# Mutations in a minibinder for phosphopantetheine adenylyltransferase

The target is phosphopantetheine adenylyltransferase from Lactobacillaceae.

Target sequence: MVVAVYPGSFDPITNGHLNIIQRASKIFDEVIVVVGINTGKQSMFTAEQRVNFIEESVADLKNVSVKTETGLTVEFLKKVKANIIIRGLRNSADFELEKKMAQMNHYLDEHVETLFMVADSKYDFVASSLLKEVVHFKGSILELVPAVVADALESGKFEDTRK

Starting binder sequence: QPELLIERPGGRAIVIESQNGRRAIDLARSILRRAGKDDLLAQLDRIRDVKSDDTVTIAFNVENEDDADDRILFLRQ

Folding the sequences together gives this model.
Amino acid sequence: MVVAVYPGSFDPITNGHLNIIQRASKIFDEVIVVVGINTGKQSMFTAEQRVNFIEESVADLKNVSVKTETGLTVEFLKKVKANIIIRGLRNSADFELEKKMAQMNHYLDEHVETLFMVADSKYDFVASSLLKEVVHFKGSILELVPAVVADALESGKFEDTRK
Amino acid sequence: QPELLIERPGGRAIVIESQNGRRAIDLARSILRRAGKDDLLAQLDRIRDVKSDDTVTIAFNVENEDDADDRILFLRQ
Repeated sequence: MVVAVYPGSFDPITNGHLNIIQRASKIFDEVIVVVGINTGKQSMFTAEQRVNFIEESVADLKNVSVKTETGLTVEFLKKVKANIIIRGLRNSADFELEKKMAQMNHYLDEHVETLFMVADSKYDFVASSLLKEVVHFKGSILELVPAVVADALESGKFEDTRK
Repeated sequence: QPELLIERPGGRAIVIESQNGRRAIDLARSILRRAGKDDLLAQLDRIRDVKSDDTVTIAFNVENEDDADDRILFLRQ
């Protein structure tokens, strides 16, 4: 029984995130997507909205669940008896930063391993600031995010956090 | 260099960066077995003398079903 945890802000979930979740669901017995809260930054969507977007986007994946957590990722792993953190990578610059975070998590719990999944390159440019900008200028985002996210962005039901 | 696998267009590499070399090898083996990647498994099994206190980077791709040129990238610190 191998359980992996995929933590992130998911503000919102993108097709890059979904690609990683789908791939992880094929190589682990269980994948727990963890929406982090209390990050000190304003978010585009509430934690409840972000969880709902993920749940709708992964509804067809029977071994994927969604949770929220406010504490350290390694403490959540202990609660769910998991030892694997999944992190997405877009490029080599991300790798250096993510290596430092993986080293810190291993320091906090030596049983924790970090598995990096390089995202499909067609999604490597997607960020929340870009999504807001494309919607602001009436561009299409249907290929970048799950449909439920596109509907929310196009309806204007979100906070603008470009500070 | 792991960066070469990360930067490959269309590449969907999996990268394990670990301060426990034996656990890293075991994790890579588990993934490769589930993906049915016998050639990559054979490459992984040729890596010898990995200790629990080794710092290692292991990178590979399980998404290329017909690529006979797939390689395990292994780096020991």

All structures and binding outcomes here are computed predictions, not laboratory measurements.

Mutant 1. With isoleucine 14 to asparagine and leucine 27 to valine, the binder is predicted to hold the target far less firmly. Binder Ile14, in the first strand, and Leu27, in the second helix, both rest against target Leu115. The mutant has no reliable bound structure. A polar amide and a shorter side chain probably cover this hydrophobic spot poorly.

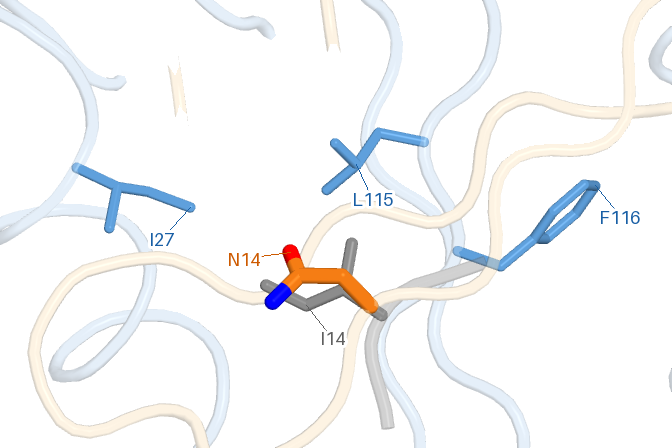
Isoleucine 14 to asparagine, overlaid on the earlier pose near target Ile27, Leu115 and Phe116, with the old side chain gray, the new one orange and target residues blue. Dashes in these pictures mark polar contacts in a single prediction; some don't hold up in repeat predictions, and the text doesn't count them.

Mutant 2. Glutamate 3 to threonine with asparagine 20 to histidine gives a large loss in predicted affinity. Binder Glu3, in the first helix, touches target Ser92 and lies near the like-charged Glu96, while loop residue Asn20 only grazes target Glu113. No dependable pose emerges, which these modest contacts do not explain.

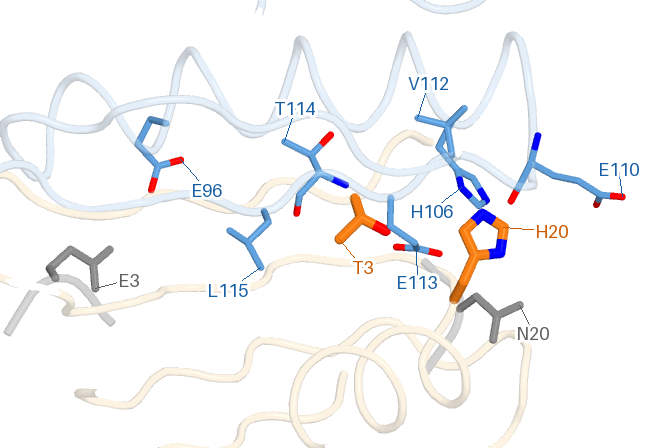
Glutamate 3 to threonine and asparagine 20 to histidine, overlaid on the earlier pose near target Glu96, His106 and Glu113.

Mutant 3. For alanine 13 to lysine with arginine 23 to glutamine, modelled binding deteriorates sharply. Binder Ala13 pairs its backbone with target Val118. Binder Arg23, in the second helix, forms a salt bridge with target Glu113 and a hydrogen bond to the Glu110 backbone. The mutant cannot be placed with confidence, perhaps because neutral glutamine gives up the charge pairing.

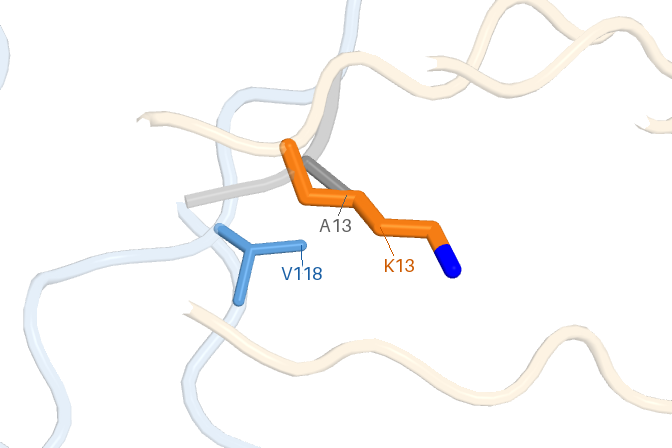
Alanine 13 to lysine, overlaid on the earlier pose beside target Val118.

Mutant 4. Against the target, the mutant with glutamate 17 to arginine and arginine 34 to asparagine is predicted to perform far worse than the starting design. Binder Glu17 lies against target Lys99 and Phe116, and Arg34, in the second helix, pairs with target Asp29. The pose becomes uncertain. Arginine could repel Lys99, and asparagine cannot form a salt bridge.

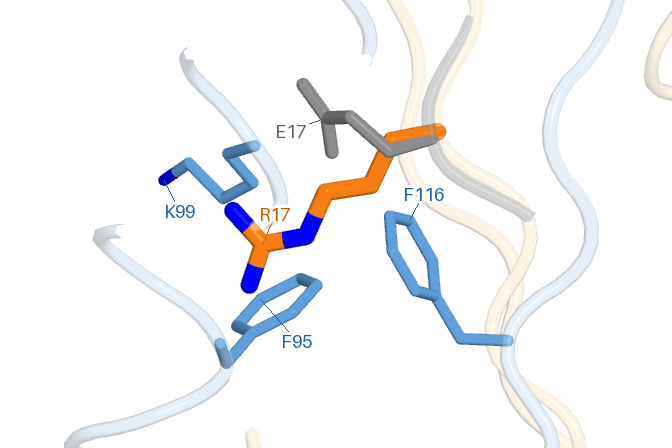
Glutamate 17 to arginine, overlaid on the earlier pose near target Phe95, Lys99 and Phe116.

Mutant 5. With glutamate 7 to glutamine, alanine 13 to phenylalanine and valine 15 to tryptophan, predicted engagement with the target fades steeply. Binder Glu7 hydrogen-bonds to target Ser92. Binder Val15 pairs backbones with target Phe116 and nestles against Phe95. No credible complex results; two bulky rings may crowd the paired strands.

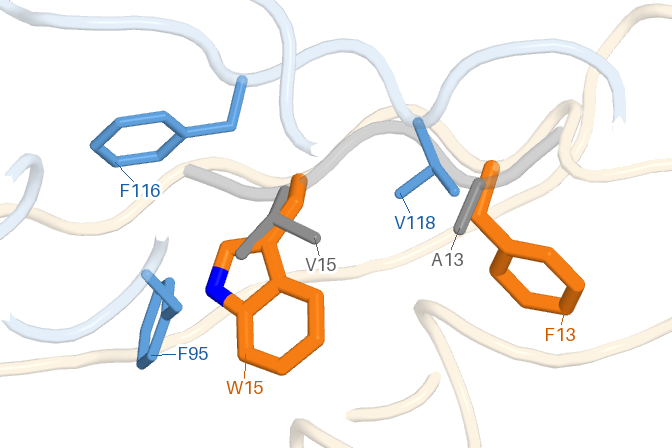
Valine 15 to tryptophan and alanine 13 to phenylalanine, with target Phe95, Phe116 and Val118.

Mutant 6. The binder bearing asparagine 20 to serine, arginine 34 to glycine and glutamate 63 to isoleucine badly underperforms the starting design in the prediction. Binder Arg34 and loop residue Glu63 form salt bridges with target Asp29 and Arg23, respectively. The replacements can make neither, and glycine tends to loosen a helix, which may explain why no trustworthy pose appears.

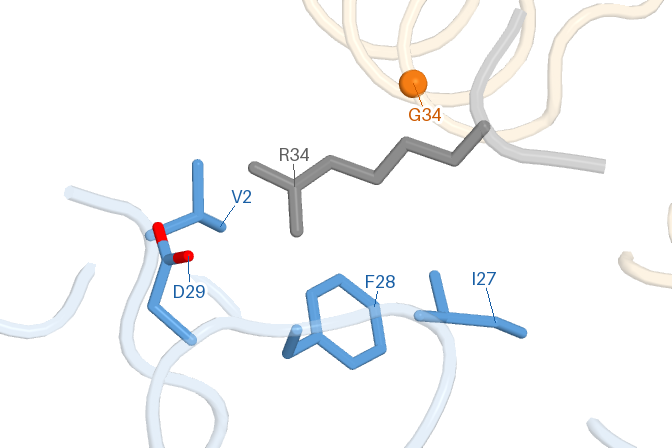
Arginine 34 to glycine, with target Ile27, Phe28 and Asp29.

Mutant 7. With alanine 13 to serine and glutamate 63 to serine, the binder is expected to hold the target much less firmly. Its placement is unresolved. Serine adds polarity against target Val118 and removes the charge facing target Arg23, and either could be responsible.

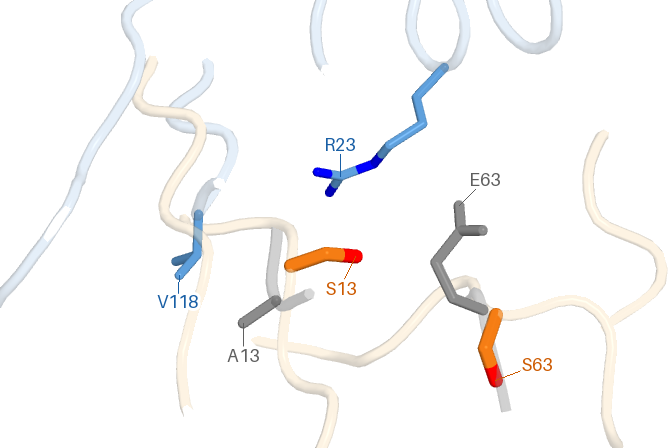
Alanine 13 to serine and glutamate 63 to serine, overlaid on the earlier pose near target Val118 and Arg23.

Mutant 8. Alanine 13 to proline, serine 18 to arginine and arginine 34 to leucine together give a large loss in computed affinity, with no convincing pose. Proline lacks the backbone NH used in strand pairing, so it plausibly disrupts the link to target Val118. Binder Ser18's hydrogen bond to target Glu113 is also at stake, and leucine cannot pair with target Asp29.

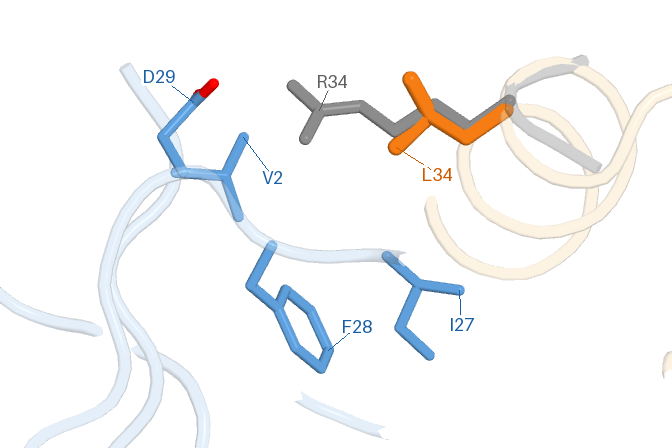
Arginine 34 to leucine, overlaid on the earlier pose near target Ile27, Phe28 and Asp29.

Mutant 9. For arginine 12 to isoleucine with isoleucine 16 to arginine, predicted binding deteriorates greatly. In the first strand, binder Arg12 touches target Arg23 and forms a salt bridge with Asp120, while binder Ile16 covers target Leu115. No bound arrangement is well supported. Putting a charge against Leu115 is a likely cost.

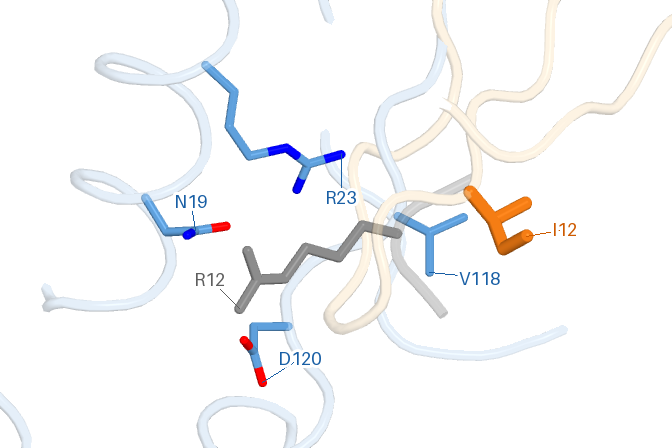
Arginine 12 to isoleucine, overlaid on the earlier pose near target Arg23, Val118 and Asp120.

Mutant 10. The mutant with glutamate 17 to tyrosine and isoleucine 31 to valine is predicted to perform better than the starting design. Where glutamate met target Lys99 and Phe116, Tyr17 lies against Phe95, Lys99 and Gln103 and hydrogen-bonds to Gln103. A ring with a polar tip seems suited to this mixed surface, though it is not tested alone. In the second helix, binder Val31 keeps target Ile27 but lets go of Leu115. Both mutations are carried forward as the best design so far.

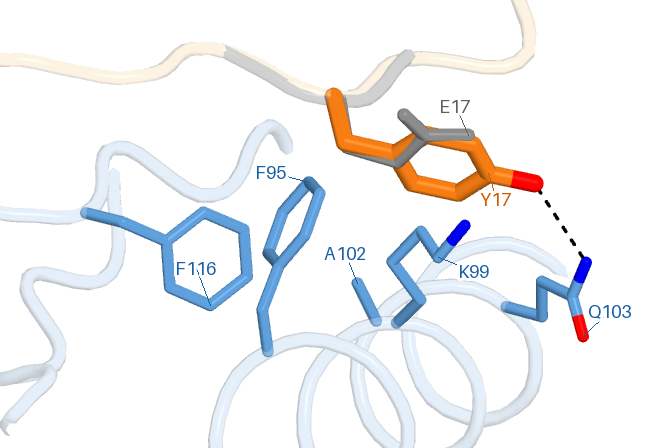
Glutamate 17 to tyrosine, with target Phe95, Lys99, Gln103 and Phe116.

Mutant 11. With tyrosine 17 to methionine, asparagine 20 to isoleucine and threonine 57 to leucine, modelled engagement fades sharply. Binder Met17 retains only target Lys99, losing Phe95 and the hydrogen bond to Gln103. Binder Ile20 now leans on target His106, and Leu57, in the second strand, reaches target Phe95. These additions apparently cannot replace the tyrosine's ring and hydroxyl.

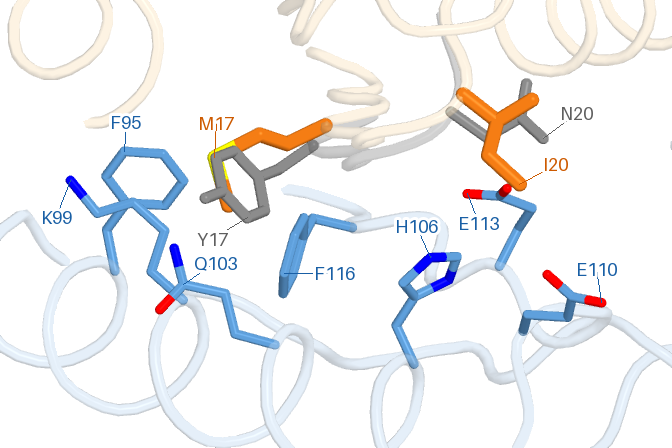
Tyrosine 17 to methionine and asparagine 20 to isoleucine, with target Phe95, Lys99, Gln103 and His106.

Mutant 12. The binder bearing isoleucine 6 to valine and valine 15 to glutamine underperforms the best design so far in the prediction. Binder Ile6, in the first helix, touches target Leu89, Asn91, Phe95 and Val118, whereas valine only brushes Val118. Binder Gln15 keeps the backbone pairing with target Phe116 but no longer presses on it or Phe95. Thinner hydrophobic cover around Phe95 is a plausible cause.

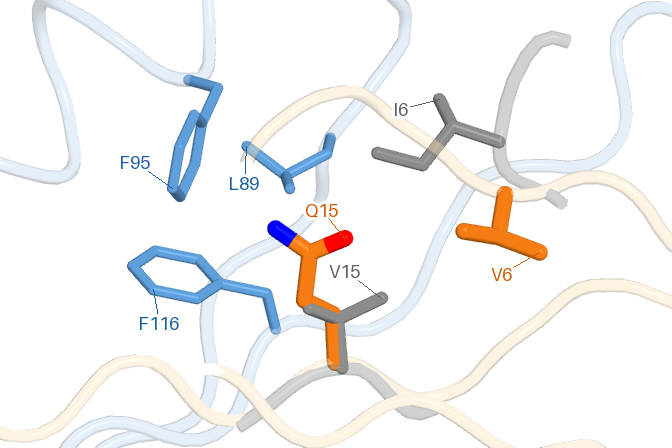
Isoleucine 6 to valine and valine 15 to glutamine, with the old binder overlaid on the new pose near target Leu89, Phe95 and Phe116.

Mutant 13. With proline 9 to phenylalanine, serine 30 to glutamine and arginine 34 to lysine, the binder is predicted to hold the target about as firmly. Binder positions 9 and 30 have little target contact before or after. Lys34 preserves the contact with target Ile27 and the salt bridge to Asp29, suggesting that either positive residue serves. The mutations are not kept.

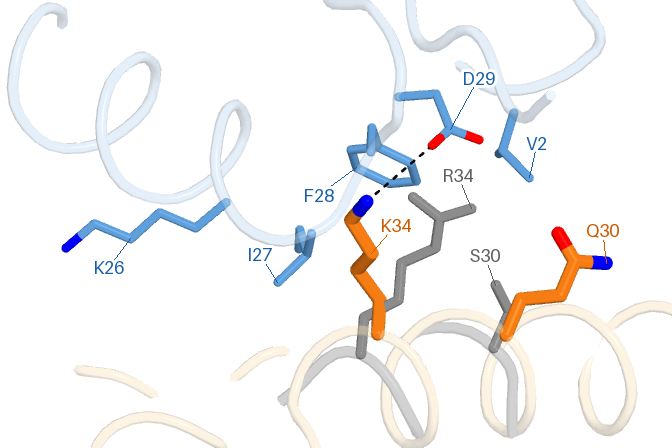
Arginine 34 to lysine and serine 30 to glutamine, with target Val2, Ile27 and Asp29.

Mutant 14. Isoleucine 6 to tyrosine with arginine 12 to alanine gives essentially no change in predicted affinity. Binder Tyr6 trades target Leu89 and Val118 for Ser92 while keeping Asn91 and Phe95. Binder Ala12 loses the salt bridge to target Asp120 but also removes a positive charge beside target Arg23, so these effects may cancel. Neither mutation is retained.

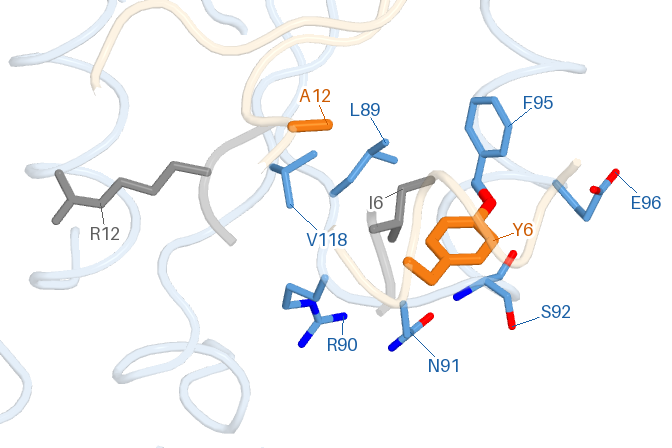
Isoleucine 6 to tyrosine and arginine 12 to alanine, with target Asn91, Ser92, Phe95 and Val118.

Mutant 15. For serine 18 to alanine with leucine 27 to alanine, computed binding deteriorates greatly. Binder Ala18 touches target Glu113 but cannot make serine's hydrogen bond. Binder Ala27 falls short of target Ile84 and Leu115, which leucine covered. Binder Arg23 also loses its bond to the target's Glu110 backbone. Both polar anchoring and hydrophobic packing may contribute to the drop.

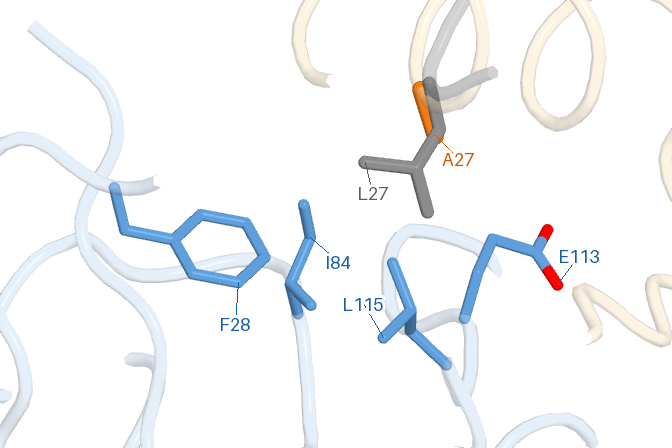
Leucine 27 to alanine, with target Phe28, Ile84 and Leu115.

Mutant 16. The mutant with proline 2 to arginine, glutamate 3 to alanine and alanine 13 to phenylalanine is predicted to perform worse than the best design so far. Binder Phe13 keeps alanine's contacts with target Val118 but gains no new partner. Binder Arg2 makes no lasting contact, Ala3 hardly reaches target Ser92, and Glu7 loses its bond to that residue's backbone. The first helix may sit less snugly.

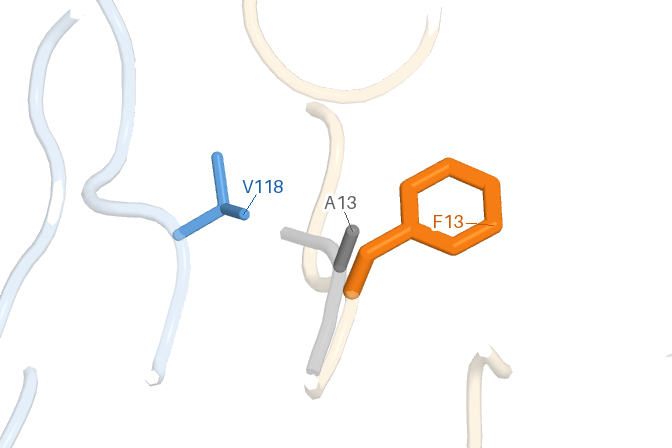
Alanine 13 to phenylalanine, beside target Val118.

Mutant 17. With proline 9 to glutamine, arginine 12 to methionine and arginine 34 to lysine, predicted engagement intensifies. Binder Met12 gives up the salt bridge but lies against target Arg23 and Asp120 and adds a backbone hydrogen bond with Val118. A long, neutral side chain may fit here without repelling Arg23, although no mutant isolates it. Binder Gln9 stays clear of the target, Lys34 keeps the salt bridge to target Asp29, and Ile6 loses several contacts. All three mutations join the best design so far.

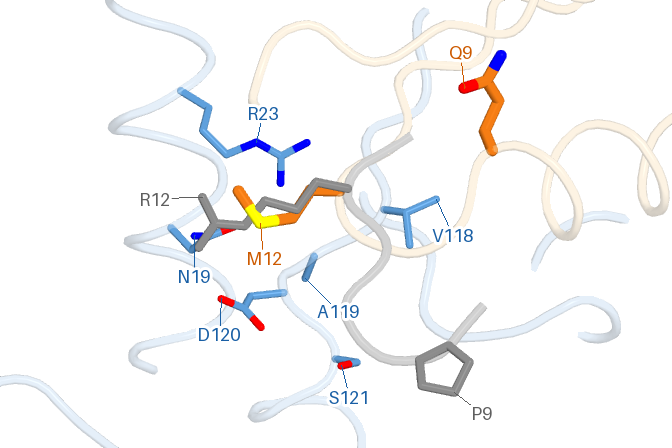
Arginine 12 to methionine and proline 9 to glutamine, with target Arg23, Val118, Asp120 and Ser121.

Mutant 18. The binder bearing alanine 13 to valine and valine 15 to isoleucine underperforms the best design so far in the prediction. Both residues keep their backbone pairing, and Ile15 adds contact with target Phe95 and Phe116. However, binder Tyr17 loses target Phe95, and Met12 loses target Asp120 and its hydrogen bond to Arg23. The extra bulk may displace these neighbors.

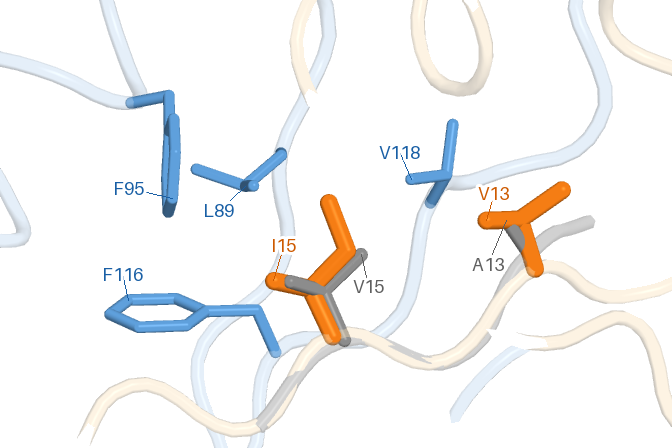
Valine 15 to isoleucine and alanine 13 to valine, with target Phe95, Phe116 and Val118.

Mutant 19. With methionine 12 to glutamine, tyrosine 17 to leucine and lysine 34 to aspartate, the binder is expected to hold the target far less firmly. Binder Gln12 reproduces methionine's contacts. Leu17 keeps target Phe95 and Lys99 but loses Gln103, and Asp34 replaces the salt bridge to target Asp29 with a like charge. These last two changes are the likelier causes.

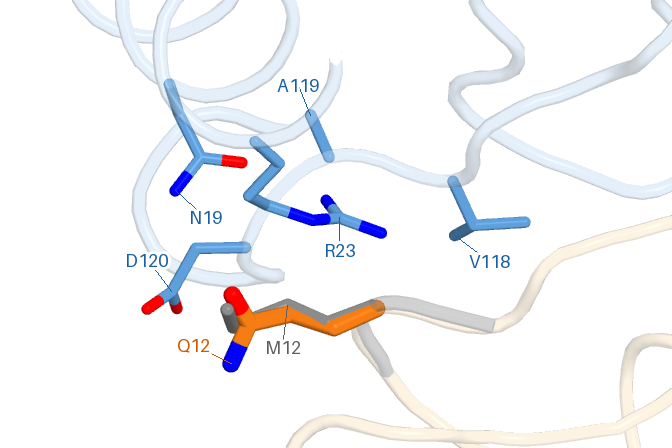
Methionine 12 to glutamine, with target Arg23, Val118 and Asp120.

The best design overall is mutant 17, which is predicted to bind far better than the start, with a confidently modelled interface. It carries proline 9 to glutamine, arginine 12 to methionine, glutamate 17 to tyrosine, isoleucine 31 to valine and arginine 34 to lysine.

Final binder sequence: QPELLIERQGGMAIVIYSQNGRRAIDLARSVLRKAGKDDLLAQLDRIRDVKSDDTVTIAFNVENEDDADDRILFLRQ

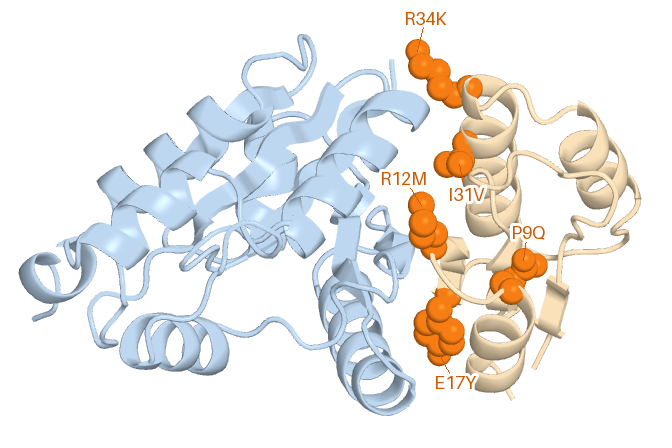
The whole final complex, with the target pale blue, the binder pale orange and side chains that differ from the start as orange spheres.

The predictions favor a binder strand that pairs with target Phe116 and Val118, with compact alanine and valine at binder positions 13 and 15. They favor hydrophobic residues at 14, 16 and 27 over target Leu115, a sizeable one at 6 against target Phe95, tyrosine at 17 reaching target Gln103, and methionine at 12 beside target Arg23. Around this core, they favor binder Ser18 and Arg23 facing target Glu113, a positive residue at 34 for target Asp29, and glutamate at 63 for target Arg23.

Because the mutations come in groups, each preference is an inference. The changes to avoid appear to be polar or shortened side chains over Leu115, proline or added bulk at 13, added bulk at 15, loss of the tyrosine at 17, and a neutral or acidic residue at 34.